# Antibody Fv substitutions against a Chromobacteriaceae GGDEF domain-containing protein

The binder covers a largely helical surface of this GGDEF domain-containing protein, along with an adjoining strand and loop. The patch mixes exposed leucines and tyrosines with charged side chains.

Target sequence: MRSSDSRRQRESQLFHLANHDRLTGLANRNLFYDRLQHAITRLDRSGKRLGLLFLDLDRFKPVNDTYGHVVGDRVLQLIAARIRDVIRNEDTVARIGGDEFVILMEDIESNREADKVAARLKQAIQMPYQVDQHRVLVGVSIGIAYYPEDGLLIDELLAVADRKMYGNKQSPSRHSEIVD

Starting Fv: VH: QVQLVQSGAEVKKPGASVKVSCKASGYTFTGYLISWVRQAPGQGIEWMGWINPANGAPNYAQKVQGRVTMTTDRSTSTAYMDLRSLRSDDTAVYYCARVPIGLYGNTDPDYFMQVWGQGTTVTVSS VL: DVVMTQSPLSLPVTLGQPASISCRSSQSLLAVFGDILLNWFQQRPGQSPRRLIYKASTRESGVPDRFSGSGSGTDFTLKISRVEAEDVGFYYCMQMLLSPVTFGGGTKVEIK

The predicted pose of the binder on its target:
């Protein structure tokens, strides 16, 4: 039975064929994982760590349902632009799902540094978006995982960040709200 | 051909330290984590932590944090687990096991802890 | 930590009869990539643990087809359809989704 290898083959094939999200221009899932693996491999014994920030947009489906996918897609593009403005050139941001983003922060010396970036991202992403005549508000939940403290494999880090993401700890009725 | 061969049994007094070795052969040492677990007599299996030989980064179970140091020697393809301030409840068989790192640094569940060392009995007695 | 709870702790079984071991996790073991990161190990007396089942239901190569795993979410089961004398020993479930990697408390299978 070859089903155990098919996920790895598919990921390799996608890596060779496409590396960026067409809508936002950000790295896609495959490029992000490649960069994360390279960062892990280059990590030295100096005690530095990697920070992974996982972002899930709160209740983004209603934006699409109310205004249509053209407006929703524009909001995703604007979100991507705001994320790029907050993070450093050496950091990597990717869109790994429809309303999911992930950020790799390299050479972090303290958890406080990542916490500050997460707070700035939340503030920036939650500012209103003007798309044509629509003023759109989008909430975001952010989870943080640290290599190596939270695990040595990417699946583990993603699971930690997912559990820390405020969607499970907080009311889901937050800020992906529509304003005419 | 793929093997993990551990060092021999140890008898220690409380307060001492023990360093267990795990020599790998038959594969690329830096492509896999080395995981350490232990099993006290008549009890279940307890994970102690693991280490990435490619960068030397360890991750330890909270229960042994502060008393354990995991290291590797890439030139000899050997992993080490050093447990300090031994107590009688550290008496156990200690195992190393191999954990693959997937193509993207992800989990490869097909081979996760499939290959184990033979075990090293550590007895801590007054 | 993810708590893995096995039942029963002791399972005496008549040769040729089925056996069933339950494992419950304190949280879902479904990984972001879609696999269920639950394993079953067998430990015969005096031996290192041997993996039987991975991804909740995939049998390891060389493991007899009388062993099967099932379950999803937080509830998992290992079944032996017809217990044989060589099946005596301890059985452990293990999750590998989060550090610390955690094992169930074990189930002793023995012939009565």

HC and LC mark the binder's heavy and light chains, each numbered sequentially, and unmarked residues belong to the target. All structures are predicted, and the outcomes come from computed assessments of their interfaces, not from measurement.

Initially, HC Leu33 and HC Trp50 rest on Leu152 and Leu153, while HC Asn52 and HC Asn55 hydrogen-bond to Tyr147. CDR-H3 reaches Tyr33, Ile154 and Asp155, and the light chain follows the helix from Asp155 to Arg163. Each step is compared with the parent, the best design so far.

Step 1. HC Leu33Gly, HC Ile51Tyr and LC Phe33Gly together come out far behind in the prediction. No reliable pose emerges. The glycines remove side chains that cover Leu152 and Leu153 (HC Leu33) and Tyr33, Asp155 and Leu158 (LC Phe33), so lost hydrophobic packing is a likely cause. HC Ile51 only grazes Leu152 in the parent.

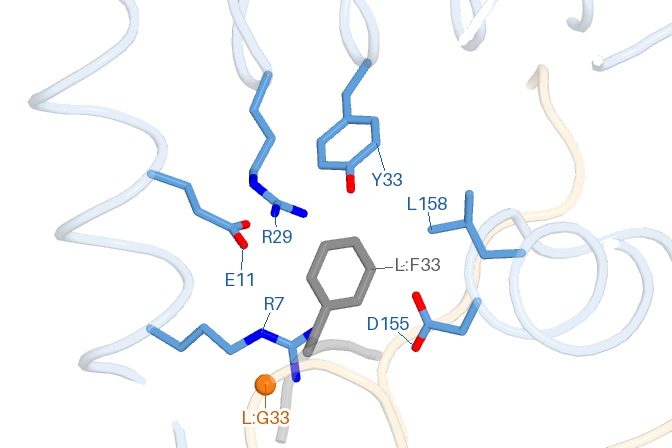
LC Phe33Gly overlaid on the parent's pose near Tyr33, Asp155 and Leu158, with the old side chain gray, the new residue orange and the target blue. Here and below, any dashes link polar atoms that lie close in one sampled model; some don't hold up in repeat predictions, and the text doesn't count them.

Step 2. With HC Ala54Ser, HC Asn106Ser and LC Leu97Met, predicted affinity decreases sharply. The variant has no dependable pose. In the parent, LC Leu97 meets Ala159, HC Asn106 brushes Leu153 through Asp155, and HC Ala54 makes no stable contact, which hardly explains so large a loss.

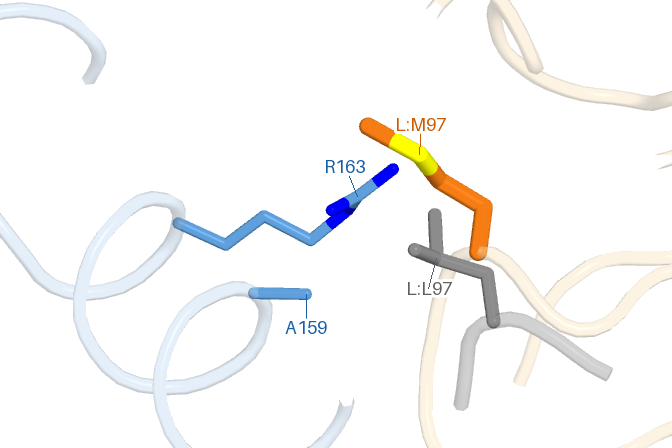
LC Leu97Met overlaid on the parent's pose beside Ala159 and Arg163.

Step 3. HC Ala54Asn with LC Leu29Val scores far above the parent. In CDR-H2, HC Asn54 now skims Thr41, Leu43, Asp44 and Arg45, a mostly polar helix end that plausibly suits an amide. LC position 29 stays clear of the target. The pose shifts: HC Asn55 trades its Ile40 backbone bond for packing against Asp44, HC Val99 reaches Leu153 and LC Ala31 reaches Asp155, while other CDR-H2 contacts with Tyr147 and Pro148 lapse. Both substitutions are carried forward, their separate contributions unknown.

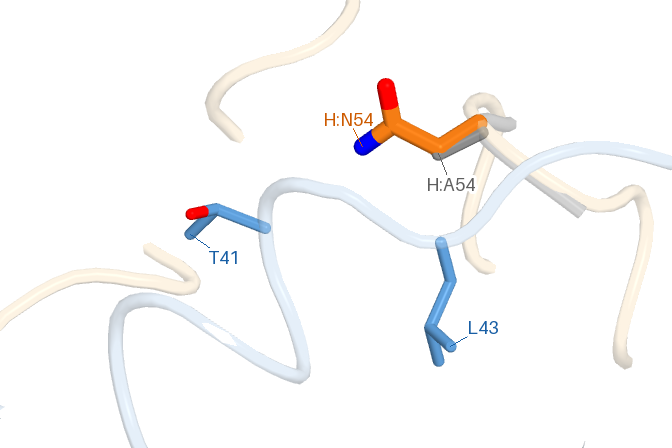
HC Ala54Asn near Thr41 and Leu43, with the old binder overlaid on the new pose.

Step 4. The combination of HC Asn54Met, HC Leu103Phe and HC Tyr111Glu scores far below the parent. HC Met54 remains peripheral, and HC Phe103 only brushes Tyr33 and Gln37, where leucine sits firmly against Gln37. HC Glu111 loses the tyrosine's light contact with Tyr33 and Asp155. A looser CDR-H3 fit may be responsible.

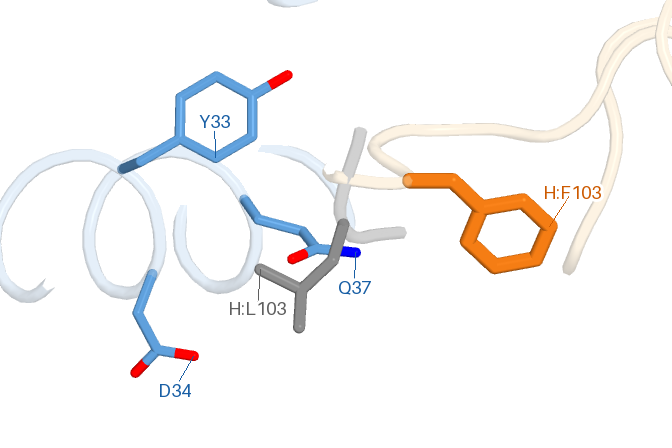
HC Leu103Phe beside Tyr33, Asp34 and Gln37.

Step 5. LC Gln27Leu and LC Phe33Trp bring a large decrease in predicted affinity. LC position 27 grazes Arg163 either way. The tryptophan keeps the phenylalanine's contacts with Arg29, Tyr33, Ile96 and Leu158 and adds Phe32. The larger ring may crowd this pocket, but no lost contact accounts for the result.

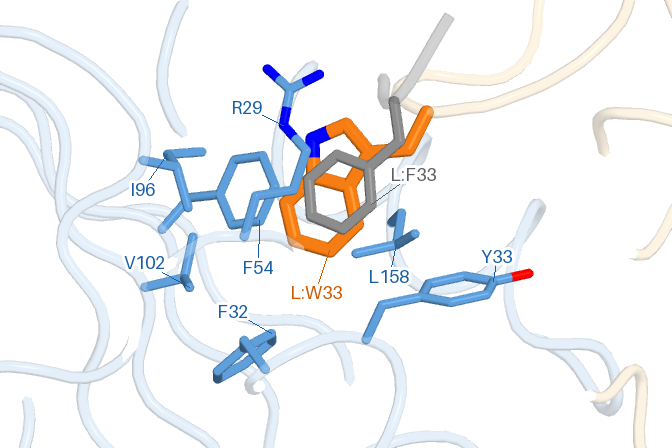
LC Phe33Trp among Arg29, Phe32, Tyr33, Ile96 and Leu158.

Step 6. HC Asn55Asp, HC Pro58Met and LC Leu97Tyr leave the design far behind in the prediction. Its placement becomes uncertain. In the parent, HC Asn55 bonds to Tyr147 and lies against Leu43 and Asp44, so aspartate could introduce repulsion from Asp44. The tyrosine may also be too bulky for LC Leu97's seat on Asp155 and Ala159. HC Pro58 has only marginal contact with Leu152.

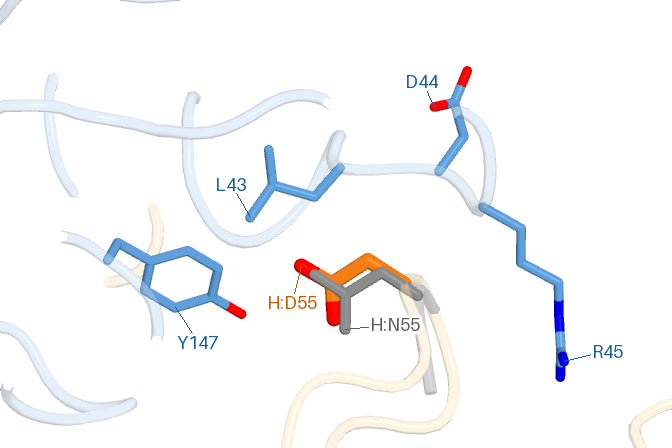
HC Asn55Asp overlaid on the parent's pose near Leu43, Asp44 and Tyr147.

Step 7. A variant carrying HC Gly102Leu, LC Leu97Lys and LC Leu98Tyr scores well below the parent. HC Leu102 gains packing on Tyr33, Gln37 and Ile154 but lacks the glycine's backbone hydrogen bond to Gln37. LC Tyr98 settles against Ala159 and Arg163. LC Lys97 keeps only Ala159, and LC Ala31 also leaves Asp155. The added bulk apparently fails to repay these losses.

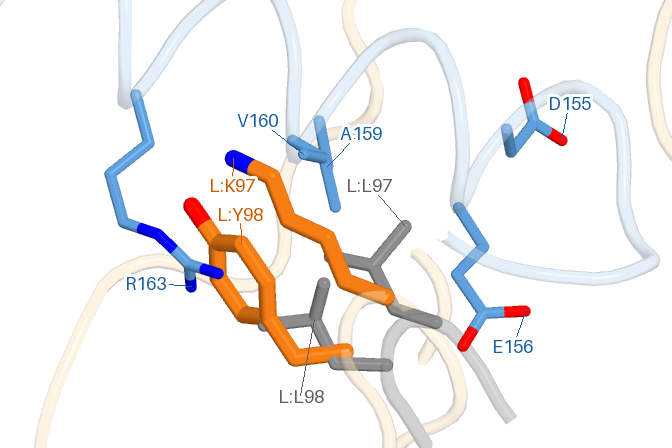
LC Leu97Lys and LC Leu98Tyr near Asp155, Ala159 and Arg163.

Step 8. Predicted affinity decreases steeply with HC Asn55Lys, LC Leu37Lys and LC Leu98His. LC Lys37 forms a salt bridge with Asp155, but HC Lys55 gives up Tyr147, Leu43 and Asp44, and LC His98 retains only a slight touch on Glu156. As the pose moves, HC Leu33 leaves Leu152 and Leu153, and HC Trp50 leaves Leu152. These losses probably outweigh the new ion pair.

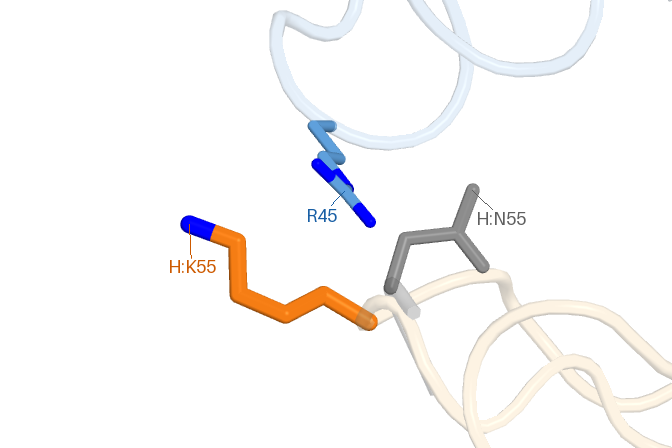
HC Asn55Lys near Arg45, with the old binder overlaid on the new pose.

Step 9. HC Leu103Ser, LC Leu37Met and LC Met96Leu come out ahead in the prediction. In place of the leucine's packing on Gln37, HC Ser103 hydrogen-bonds to Asp155 and, through its backbone, to Tyr33. Nearby, HC Ile101 gains packing and a backbone-to-backbone bond with Ile154, and HC Tyr104 reaches Arg29. The two LC positions keep their contacts with Asp155 and Leu153, respectively. A small polar residue may let CDR-H3 seat better, though its effect is not isolated. All three substitutions enter the parent.

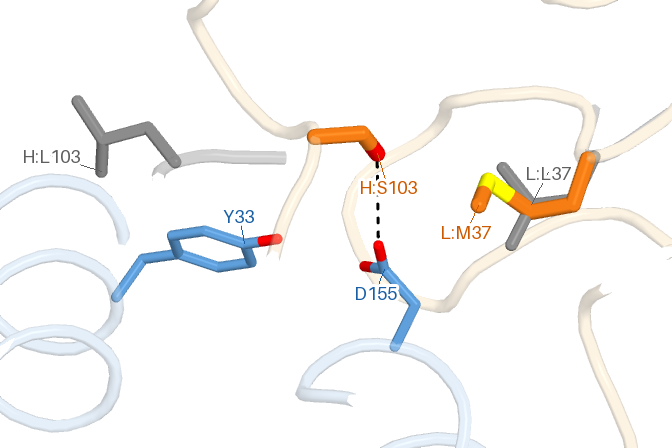
HC Leu103Ser and LC Leu37Met near Tyr33 and Asp155, with the old binder overlaid on the new pose.

Step 10. Together, HC Leu33Tyr, HC Pro100Ile and HC Tyr104Gln score far below the parent. HC Tyr33 exchanges packing on the leucine pair for a bond to Tyr147, while HC Asn55 loses its own bond there. HC Gln104 stays on Tyr33 and bonds to Gln37 but abandons Arg29 and Asn30. HC Ile100 merely skims Gln37. The new polar contacts seem a poor trade for the lost packing.

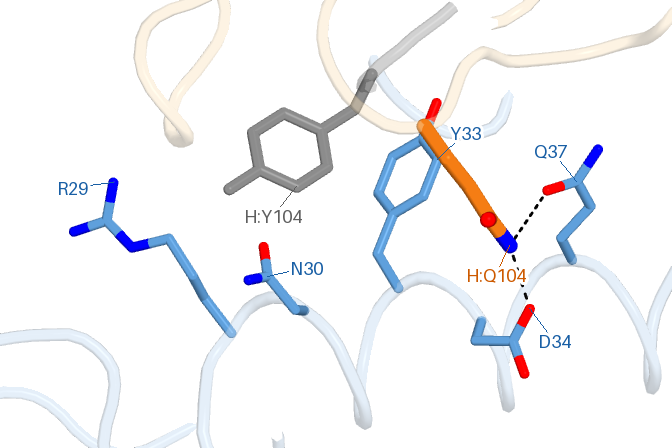
HC Tyr104Gln near Arg29, Asn30, Tyr33 and Gln37.

Step 11. HC Pro58Ala paired with LC Ser99Thr falls far behind in the prediction. The threonine preserves both hydrogen bonds to Glu156 and adds packing, while the alanine still grazes Leu152. Elsewhere, HC Asn59 regains its Pro148 backbone bond and CDR-H3 rearranges, gaining some contacts but losing those of HC Val99 with Leu153 and HC Ile101 with Ile40. The local contacts do not explain the drop.

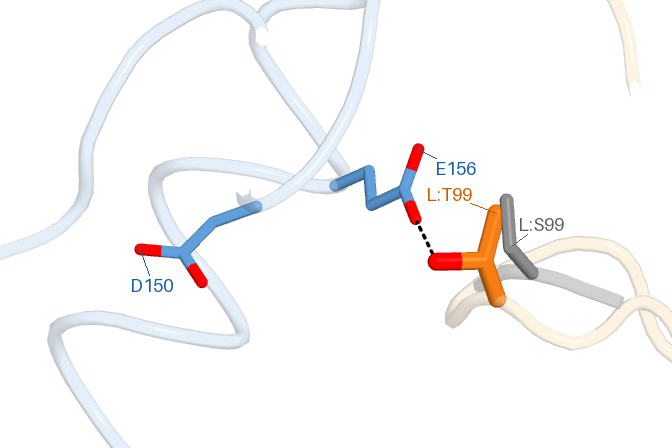
LC Ser99Thr beside Asp150 and Glu156.

Step 12. With HC Pro58Ala, HC Met113Arg and LC Thr58Ile, predicted affinity increases. HC Ala58 remains marginal at Leu152, and the other two positions have no stable target contact before or after. HC Asn59 bonds to the Pro148 backbone, although LC Asp35 comes near the like-charged Asp155. The benefit may be indirect, and HC Ala58 evidently does not force the loss seen in step 11. This design becomes the parent.

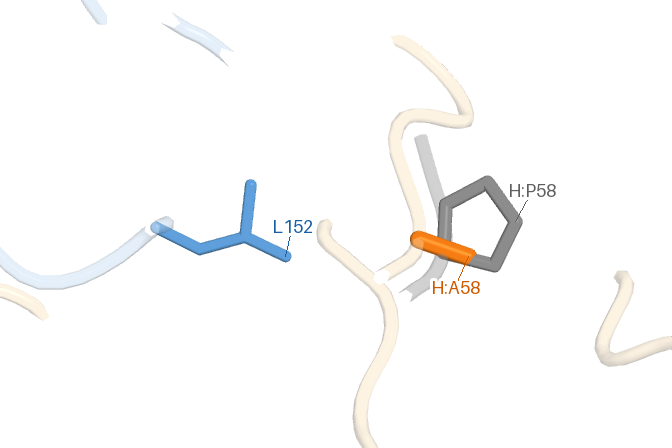
HC Pro58Ala beside Leu152.

Step 13. HC Tyr104Trp and HC Tyr111His score about level with the parent, which is retained. The tryptophan still covers Arg29, Asn30 and Tyr33 and keeps the backbone bond to Tyr33, suggesting that another large ring can serve here. Hydrogen bonds from HC positions 104 to Asn30, 111 to Gln37, 103 to Asp155 and 59 to Pro148 disappear at no evident net cost.

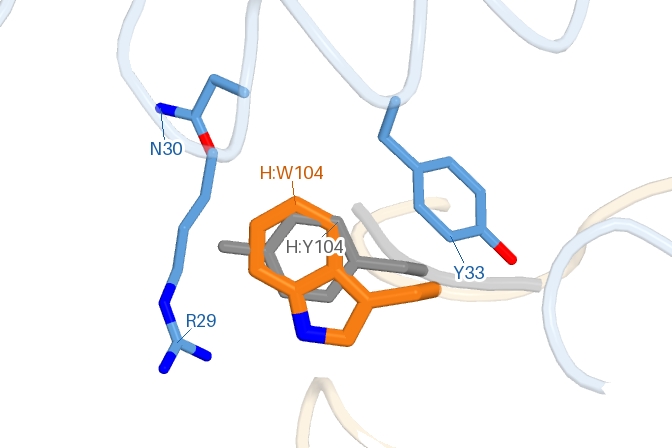
HC Tyr104Trp against Arg29, Asn30 and Tyr33.

Step 14. HC Leu33Pro, HC Tyr104His and LC Phe33Met cause a large decrease in predicted affinity. The proline leaves Leu152 and hardly reaches Leu153. The smaller histidine ring loses Arg29 and both hydrogen bonds. LC Met33 gains Phe32 and a backbone bond to Arg29 but loses Tyr33. Thinner packing at these sites is a plausible cause.

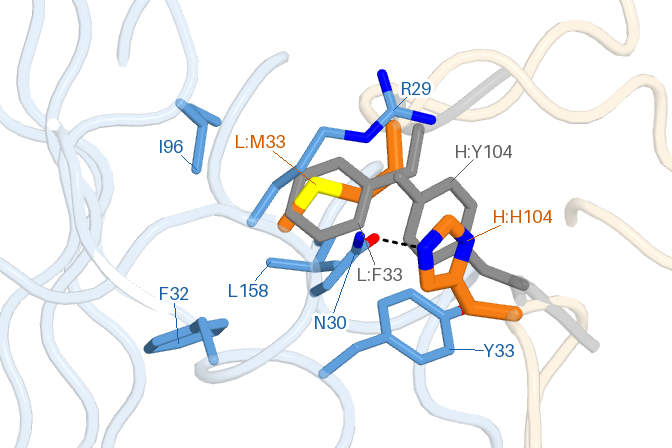
LC Phe33Met and HC Tyr104His near Arg29, Asn30, Phe32, Tyr33, Ile96 and Leu158.

Step 15. Predicted affinity is essentially unchanged by HC Tyr104Trp, LC Met37Leu and LC Ser99Thr. The tryptophan again spans Arg29, Asn30 and Tyr33, the leucine rests on Asp155 as methionine does, and the threonine keeps both Glu156 bonds. These conservative exchanges appear tolerated, so threonine is not invariably costly. The parent stays.

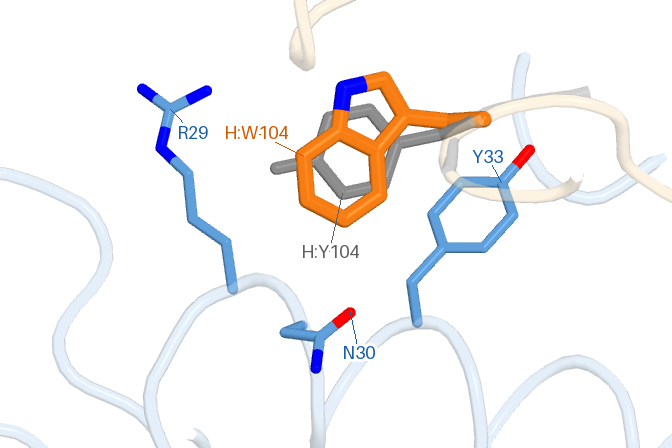
HC Tyr104Trp with Arg29, Asn30 and Tyr33.

Step 16. The design with HC Leu33Phe, HC Tyr104Asp and HC Tyr111Pro comes out far behind in the prediction. The phenylalanine preserves packing on Leu152 and Leu153. HC Asp104, however, loses all stable contact with Arg29, Asn30 and Tyr33, and HC Pro111 loses the Gln37 bond. This points to CDR-H3 as the likelier source of the decline.

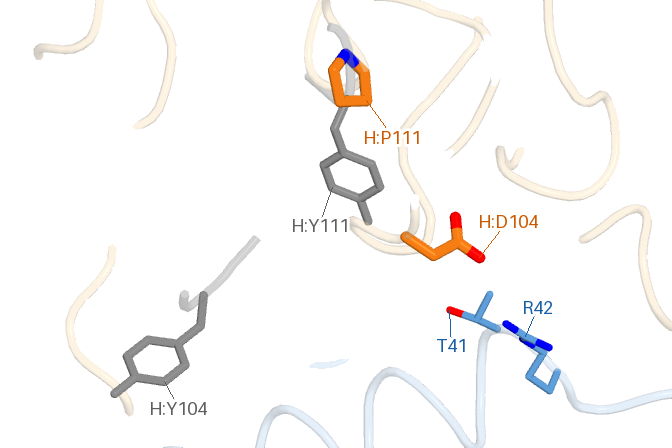
HC Tyr104Asp and HC Tyr111Pro with Thr41 and Arg42, the old binder overlaid on the new pose.

Step 17. HC Thr107Asp, LC Leu96Asp and LC Ser99Thr finish roughly even with the parent in the prediction. HC position 107 stays off the target, LC Asp96 loosens the contact with Leu153, and LC Thr99 holds Glu156. Packing from LC position 96 thus seems secondary. None of these substitutions is kept.

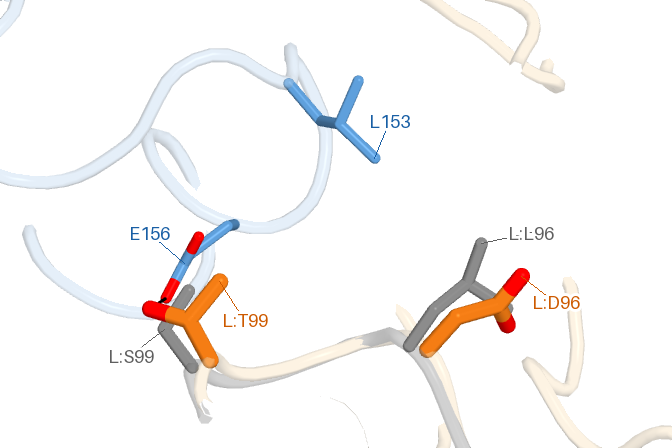
LC Ser99Thr and LC Leu96Asp near Glu156 and Leu153.

The best design overall comes from step 12, with a confidently modelled interface and predicted affinity far above the start. It carries HC Ala54Asn, HC Pro58Ala, HC Leu103Ser, HC Met113Arg, LC Leu29Val, LC Leu37Met, LC Thr58Ile and LC Met96Leu.

Final Fv: VH: QVQLVQSGAEVKKPGASVKVSCKASGYTFTGYLISWVRQAPGQGIEWMGWINPNNGAANYAQKVQGRVTMTTDRSTSTAYMDLRSLRSDDTAVYYCARVPIGSYGNTDPDYFRQVWGQGTTVTVSS VL: DVVMTQSPLSLPVTLGQPASISCRSSQSVLAVFGDIMLNWFQQRPGQSPRRLIYKASIRESGVPDRFSGSGSGTDFTLKISRVEAEDVGFYYCMQLLLSPVTFGGGTKVEIK

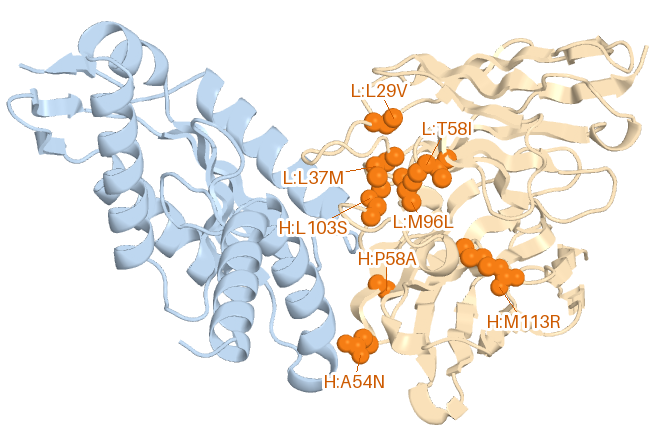
The final complex, with the target pale blue, the binder pale orange and side chains that differ from the start as orange spheres.

Because the substitutions come in groups, preferences at single positions are inferences. The predictions favor hydrophobic cover of Leu152 and Leu153 by HC Leu33 and HC Trp50, and neutral amides at HC 52, 54 and 55 facing Tyr147 and the helix end from Thr41 to Asp44. In CDR-H3, they favor HC Ile101 pairing with the Ile154 backbone, small residues at HC 102 and 103, and tyrosine or tryptophan at HC 104 across Arg29, Asn30 and Tyr33.

On the light chain, they favor LC Phe33 between Tyr33, Ile96 and Leu158, leucines at LC 97 and 98 along the Asp155–Arg163 helix, and a hydroxyl at LC 99 for Glu156. They argue against charge at HC 55, smaller side chains at HC 33 or 104, resizing LC Phe33, and giving up established packing for an extra salt bridge or hydrogen bond.